# Antibody variants against a plasmid stabilization system protein

The target was a plasmid stabilization system protein from Alteromonadales.

Target sequence: MAKYKLSPDAADDIERLFLFGIDRFGVNQATKYLSGLEIRLDQIAHTPATYPKVSHIRPGYRRSVYGVHTIYFRTIESCNQIEISRVIGREHLEDL

Starting antibody Fv, numbered sequentially along each chain: VH: QITLKESGPTLVKPTQTLTLTCTVSGFSLTSYGVNWIRQPPGKALEWLGVIFTEGDTDYNAAFMSRLTITKDNSKNQVVLTMNNMDPVDTATYYCARNGQNFFSYYLDYWGQGTLVTVSS VL: DIQMTQSPSSLSASVGDRVTITCKASQDILFILAWYQQKPGKAPKLLIYDAENRFTGVPDRFSGSGYGTDFTFTISSLQPEDIATYFCQQSLLDPWTFGQGTKLEIK

Here is the predicted structure of the unmutated complex.
Amino acid sequence: MAKYKLSPDAADDIERLFLFGIDRFGVNQATKYLSGLEIRLDQIAHTPATYPKVSHIRPGYRRSVYGVHTIYFRTIESCNQIEISRVIGREHLEDL
Amino acid sequence: QITLKESGPTLVKPTQTLTLTCTVSGFSLTSYGVNWIRQPPGKALEWLGVIFTEGDTDYNAAFMSRLTITKDNSKNQVVLTMNNMDPVDTATYYCARNGQNFFSYYLDYWGQGTLVTVSS
Amino acid sequence: DIQMTQSPSSLSASVGDRVTITCKASQDILFILAWYQQKPGKAPKLLIYDAENRFTGVPDRFSGSGYGTDFTFTISSLQPEDIATYFCQQSLLDPWTFGQGTKLEIK
Repeated sequence: MAKYKLSPDAADDIERLFLFGIDRFGVNQATKYLSGLEIRLDQIAHTPATYPKVSHIRPGYRRSVYGVHTIYFRTIESCNQIEISRVIGREHLEDL
Repeated sequence: QITLKESGPTLVKPTQTLTLTCTVSGFSLTSYGVNWIRQPPGKALEWLGVIFTEGDTDYNAAFMSRLTITKDNSKNQVVLTMNNMDPVDTATYYCARNGQNFFSYYLDYWGQGTLVTVSS
Repeated sequence: DIQMTQSPSSLSASVGDRVTITCKASQDILFILAWYQQKPGKAPKLLIYDAENRFTGVPDRFSGSGYGTDFTFTISSLQPEDIATYFCQQSLLDPWTFGQGTKLEIK
């Protein structure tokens, strides 16, 4: 079973997107989005090398797109474990 | 009125580099990202990539080794550059605005498209 | 990559008929699916986003539903101007992918 861990910043990012999603779209849609995000994080941990490198921005990092967010992660070389470093929205979150 | 318009060469020789420009009107490139999509004759649409408001990009992995998307916010232009063109790259190329809900993107406004033919 | 498979590939119907097109994703995409209309020689137009929401200016006869992997697009009463190819698109995971399209003709 592939394993990953969240950095403190990534955990905060996920909490923030969840609470903001609840406020804007209600708990049902926010929960579905979060559940899918967790599945994506497991997928990243299983096949991390299939995702694009972003070494020119963050050495040793790769990224994955999930919905409107980008997941930044790296491999922890000592244990070959994945650390999820950030989960960042790509655009402004203001309503149109 | 929101519009996007693709411009550039309609005929390119194999191995040459394609450069297409998407000129936008009715919205700001500081407020919306722009996608590039293509449709080979008689085939499904293929997403090529997107450039976001802050200038970062995501590319379809099938094309990322030879694909670059850049923009100039002040000129309302998004530029697609695709190296090493091959006859299989013959397609209609579209730019489309990156519409957004909180959890999703969608292609809300499209340009008319431009047919690019790659042949000797 | 997430494969989007539409059914049927083509269909003919009469004005006033109810038309249903399905789209199946090769993996769970939640509700993050859009439907587009492309008339011959024209650019695609967005009809439905987030599986069930009509885009601005889209007539009430167009609707969508579904969640997960199975999605449905419906025209409740077909009009002559609805001759087009319709296709679905997912934007949950990169690369964003499109269905192969369904060509709709009027009998």

Every structure and binding effect described here was predicted by computation rather than measured.

## 1. Heavy Y105W/light Q27N

With heavy Y105W/light Q27N, predicted affinity fell sharply. Heavy Y105, in CDR-H3, had rested against target G67, V68 and E91, whereas light Q27, in CDR-L1, only grazed target Q43. The variant could not be placed reliably on the target. The larger indole may have crowded the target's loops, but the mutations were not tested separately. The starting design remained the running best.

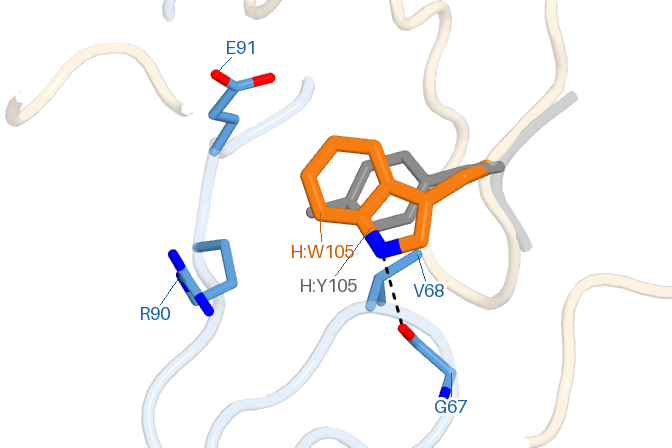
Heavy Y105W near target G67, V68, R90 and E91, with the old side chain gray, the new one orange and target residues blue. Dashes in these pictures mark polar contacts in a single prediction; a bond that most other predictions lack is treated as absent in the text.

## 2. Heavy F52W

Versus the running best, heavy F52W was predicted to bind about equally well. The phenylalanine in CDR-H2 lay against target R90 and E91, while tryptophan kept only the R90 contact. Either ring can offer a flat face to an arginine, which may explain the tolerance. The extra bulk brought no evident benefit and was not retained.

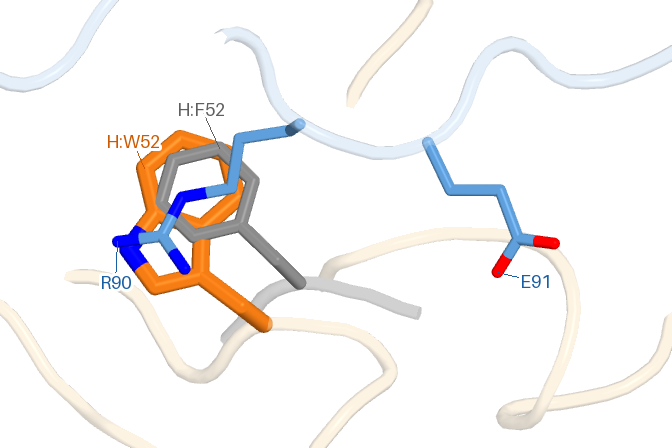
Heavy F52W beside target R90 and E91.

## 3. Heavy F103Y/light L92T

Heavy F103Y/light L92T weakened the modelled interaction. Heavy F103, in CDR-H3, had nestled among the helical target residues G21, F25, Q29, A30 and Y33. Light L92, in CDR-L3, had touched target Y66 and formed a backbone hydrogen bond with target G67. No dependable pose emerged, so the cost of burying a hydroxyl or shortening the leucine could only be surmised. Neither mutation was kept.

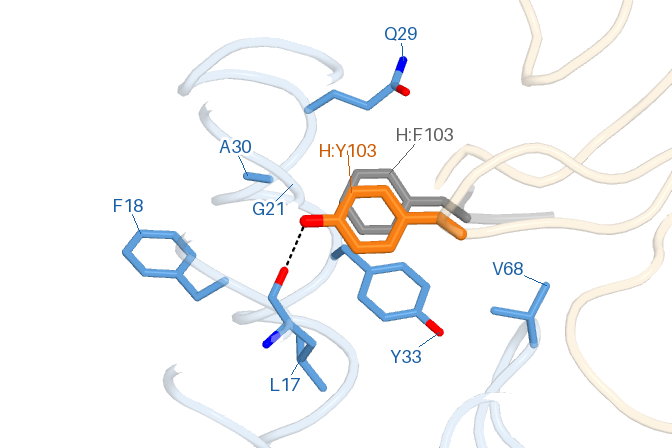
Heavy F103Y among target G21, Q29, A30 and Y33.

## 4. Heavy F102Y/light L30V

With heavy F102Y/light L30V, computed affinity rose. In CDR-H3, tyrosine preserved the phenylalanine's contacts with target F20, G21, F25 and L93, and also reached target L17, hydrogen-bonding to its backbone. In CDR-L1, valine met target K32 where leucine had met G36, and neighbouring light F31 gained contact with K32 too. Either the polar bond or the rearranged packing could have helped. The pair was carried forward as the running best.

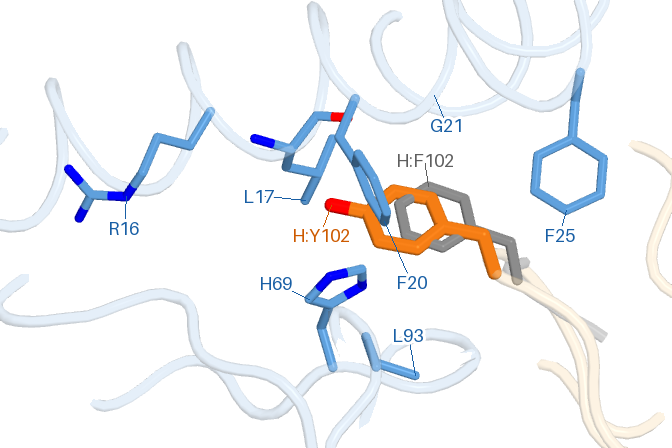
Heavy F102Y among target L17, F20, G21, F25 and L93.

## 5. Heavy F103M/light L92H

Versus the running best, heavy F103M/light L92H was predicted to bind far worse and was discarded. A flexible methionine replaced the ring lodged by target F25 and Y33, and a more polar histidine replaced the leucine against target Y66. Both could have loosened nonpolar packing, although the complex was too uncertain to reveal new contacts.

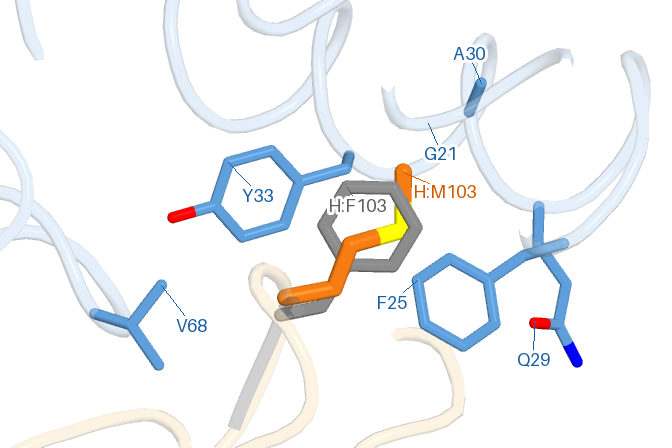
Heavy M103 in place of F103, near target F25, Q29, A30 and Y33.

## 6. Heavy F103Q

Heavy F103Q alone greatly weakened the predicted interaction and was not kept. Glutamine offered a polar amide where phenylalanine had presented a broad hydrophobic surface to target G21, F25, A30 and Y33. No trustworthy pose was obtained, but this isolated mutation showed that the position mattered, plausibly because the ring filled a hollow in the helical surface.

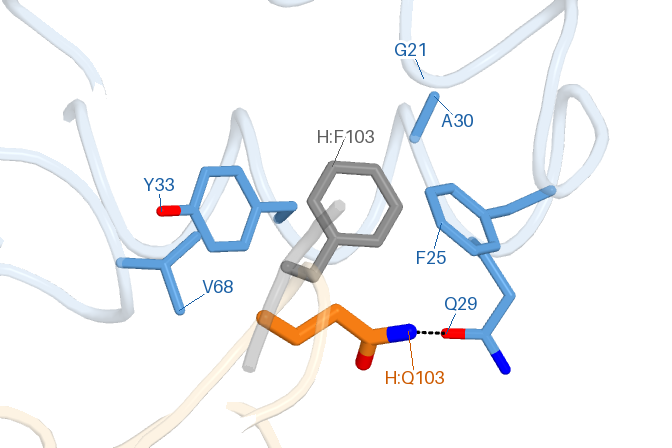
Heavy F103Q with target G21, F25, Q29, A30 and Y33.

## 7. Heavy E54T/S104F

With heavy E54T/S104F, expected affinity dropped steeply, and the running best stood. Heavy E54, in CDR-H2, had hydrogen-bonded to target H92, while heavy S104, in CDR-H3, had merely brushed target V68. Threonine may have been too short to keep the bond, or phenylalanine too large for the serine's space. The variant's placement was too doubtful to distinguish these possibilities.

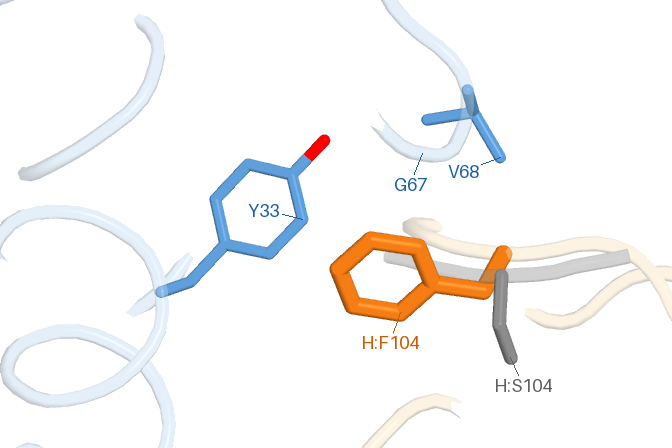
Heavy S104F laid onto the earlier design's pose, near target Y33, G67 and V68.

## 8. Light L93D

Versus the running best, light L93D was predicted to bind far better. The leucine in CDR-L3 had leaned against target R40 without compensating its positive charge, whereas aspartate formed a salt bridge with it. The gain belonged to this mutation alone and most likely reflected charge complementarity. This design became the running best.

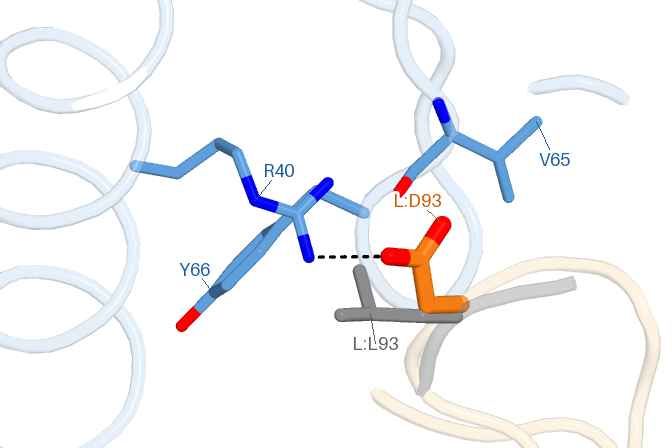
Light L93D beside target R40, V65 and Y66.

## 9. Heavy E54K/light D94Y

Heavy E54K/light D94Y strengthened the computed interaction. Heavy E54 had by now only packed against target H92, and the longer lysine added a hydrogen bond. In CDR-L3, tyrosine gave up the aspartate's salt bridge to target R63 but stayed against target V65, a nonpolar partner suited to a ring. Elsewhere, heavy F103 gained a backbone hydrogen bond with target V68, and heavy Y105 lost contact with target E91. Credit could not be divided, and both mutations entered the running best.

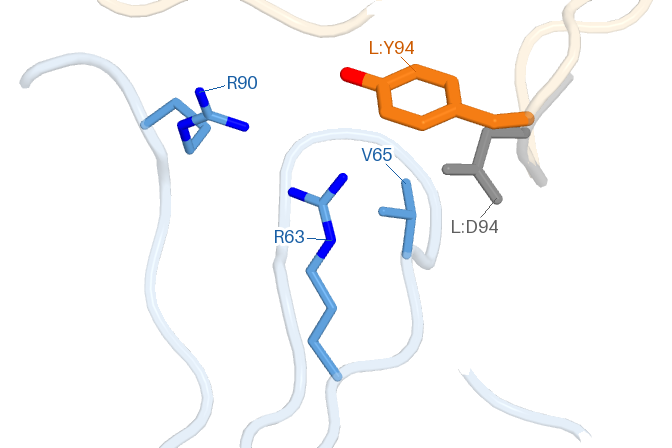
Light D94Y near target R63, V65 and R90.

## 10. Heavy N101D/F103E

With heavy N101D/F103E, predicted affinity fell by a wide margin, and the pair was rejected. Both original CDR-H3 residues had contacted target F25, with heavy F103 also covering the surrounding helical surface. The variant had no reliable bound arrangement. Carboxylates are costly to remove from water, so this largely nonpolar patch probably suited them poorly.

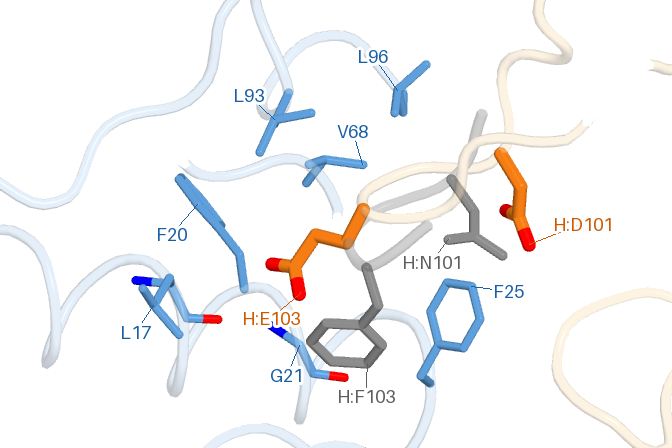
Heavy N101D/F103E superimposed on the earlier design's pose, with target F20, G21, F25 and V68.

## 11. Heavy T57A/D58Q

Versus the running best, heavy T57A/D58Q bound far worse in the prediction and was dropped. In CDR-H2, alanine lost only the threonine's marginal contact with target R90. Heavy D58, however, had formed salt bridges to target R63 and R90, and neutral glutamine scarcely reached R63. The salt bridge from light D93 to target R40 also disappeared, as did a hydrogen bond from heavy T53 to target E91. Loss of the charge seemed the likelier cause, though it was not isolated.

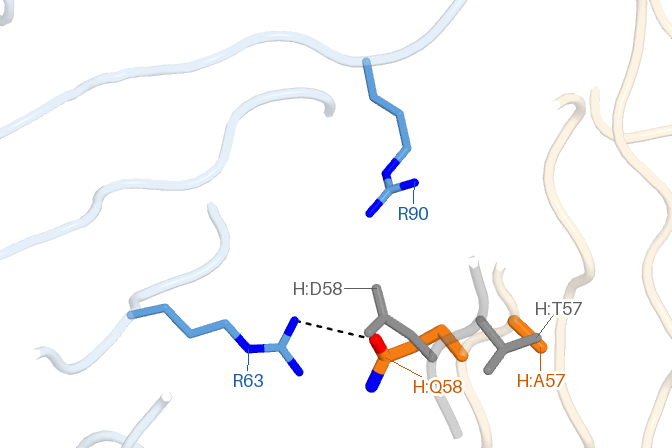
Heavy T57A/D58Q beside target R63 and R90.

## 12. Heavy Y102F

Heavy Y102F left the predicted strength of the interaction essentially unchanged. In the running best, the tyrosine now hydrogen-bonded to target R24 and lay against R24, F25, L93 and L96. Phenylalanine kept target F25 and L93 and exchanged the others for L17, F20 and G21. The hydroxyl thus appeared dispensable, hinting that light L30V had contributed in design 4, although the background differed. Tyrosine was retained.

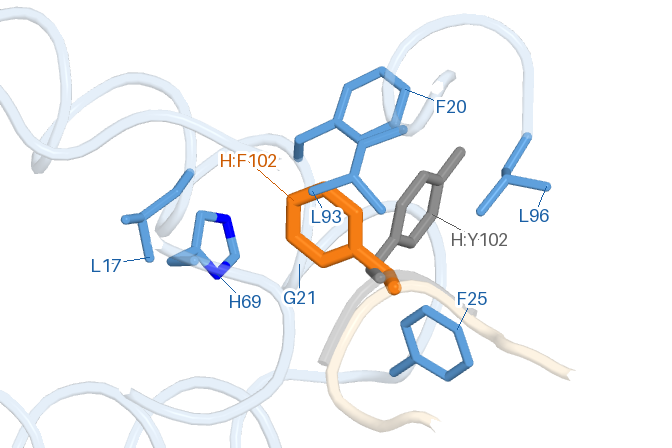
Heavy Y102F among target L17, F20, F25, L93 and L96.

## 13. Heavy F103Y/S104W

With heavy F103Y/S104W, modelled affinity declined sharply, and neither mutation was adopted. The pair added a hydroxyl to the ring seated among target F25, A30 and Y33, and a bulky indole where serine had skimmed target V68. New contacts could not be assigned with confidence. Crowding of CDR-H3 would fit designs 3 and 7 as well, but each of those also combined mutations.

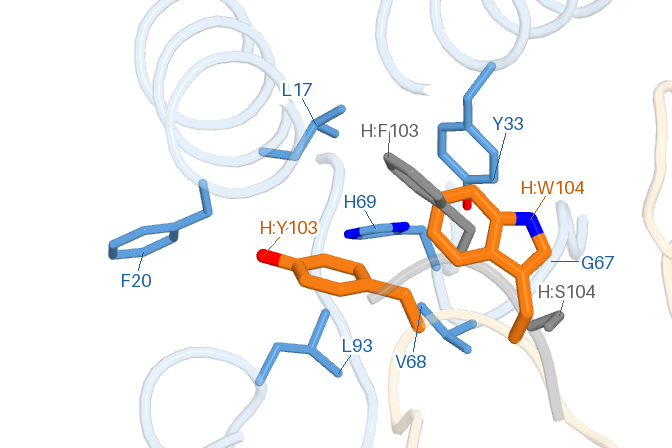
Heavy F103Y/S104W laid onto the earlier design's pose, near target Y33, G67, V68 and H69.

## 14. Light F31G/L92D

Versus the running best, light F31G/L92D was expected to bind much more weakly and was set aside. Light F31, in CDR-L1, had spread across target Q29, K32 and Y33, and light L92 had rested on target Y66. Glycine removed the ring entirely, while aspartate put a charge in place of a hydrophobic group. Lost packing was a reasonable inference, though no credible pose supported it.

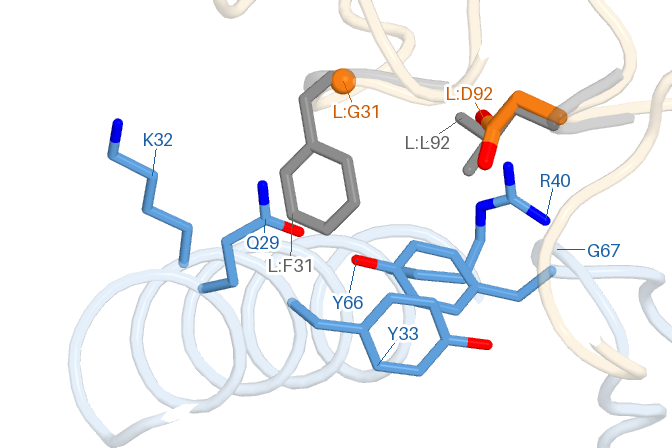
Light F31G/L92D overlaid on the earlier design's pose, with target Q29, K32, Y33 and Y66.

## 15. Heavy F52N/light V30M

Heavy F52N/light V30M severely weakened the predicted interaction and was not kept. Heavy F52 had covered target R90 and E91, and light V30 had touched target K32, but the variant's contacts were unresolved. Since tryptophan had been tolerated at heavy 52, losing the aromatic surface was a plausible cause. A poor fit of the longer methionine could not be excluded.

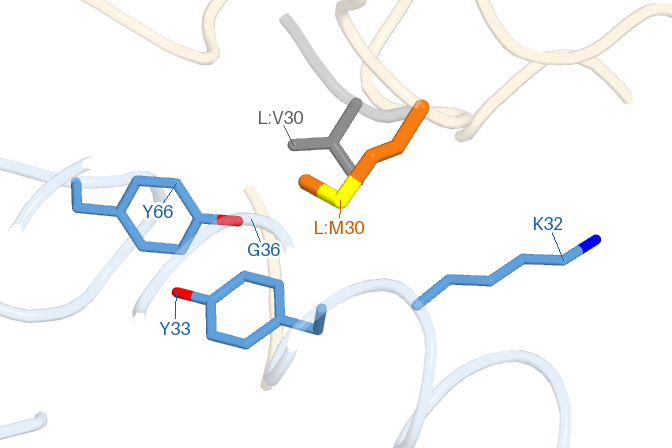
Light V30M near target K32, Y33, G36 and Y66.

## 16. Heavy Y102F/Y105F

With heavy Y102F/Y105F, computed affinity stayed about where it was. Heavy F102 lost the hydrogen bond to target R24 and settled against L17, F20, G21, F25, H69 and L93. Heavy F105 kept target V68 and added R90 and E91. Nearby, heavy Q100 gained a hydrogen bond to the backbone of target R90 but left L96, and heavy F103 left target G21. These shifts apparently balanced, and the running best was unchanged.

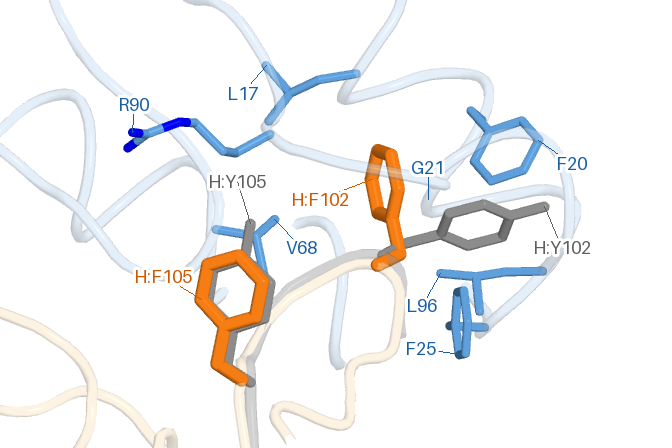
Heavy Y102F/Y105F with target L17, F20, F25, V68 and R90.

## The final design and the target's preferences

The best overall was design 9, which carried heavy E54K/F102Y and light L30V/L93D/D94Y. It was predicted to bind far better than the start, with a confidently modelled interface.

Final sequence: VH: QITLKESGPTLVKPTQTLTLTCTVSGFSLTSYGVNWIRQPPGKALEWLGVIFTKGDTDYNAAFMSRLTITKDNSKNQVVLTMNNMDPVDTATYYCARNGQNYFSYYLDYWGQGTLVTVSS VL: DIQMTQSPSSLSASVGDRVTITCKASQDIVFILAWYQQKPGKAPKLLIYDAENRFTGVPDRFSGSGYGTDFTFTISSLQPEDIATYFCQQSLDYPWTFGQGTKLEIK

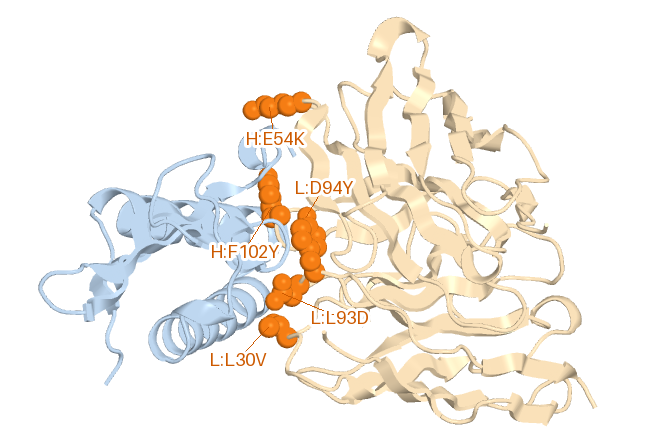
The whole final complex, with the target pale blue, the binder pale orange and side chains differing from the start as orange spheres.

The predictions favored aromatic CDR-H3 residues against the target's helical surface, above all phenylalanine at heavy 103, by target F25 and Y33. Heavy 102 and 105 accepted either phenylalanine or tyrosine, and heavy 52 either phenylalanine or tryptophan. They also favored acids facing target arginines: aspartate at light 93 for R40 and, less directly established, at heavy 58 for R63 and R90. Not every salt bridge was needed, since the one at light 94 was lost in an improved design.

Paired mutations gave more tentative support to lysine at heavy 54, valine at light 30 and tyrosine at light 94, and to preserving the packing of light F31 and L92. They likewise argued against large rings at heavy 104, tryptophan at heavy 105 and a small polar residue at heavy 52. The clearest change to avoid was replacing heavy F103, because every design that did so lost predicted affinity.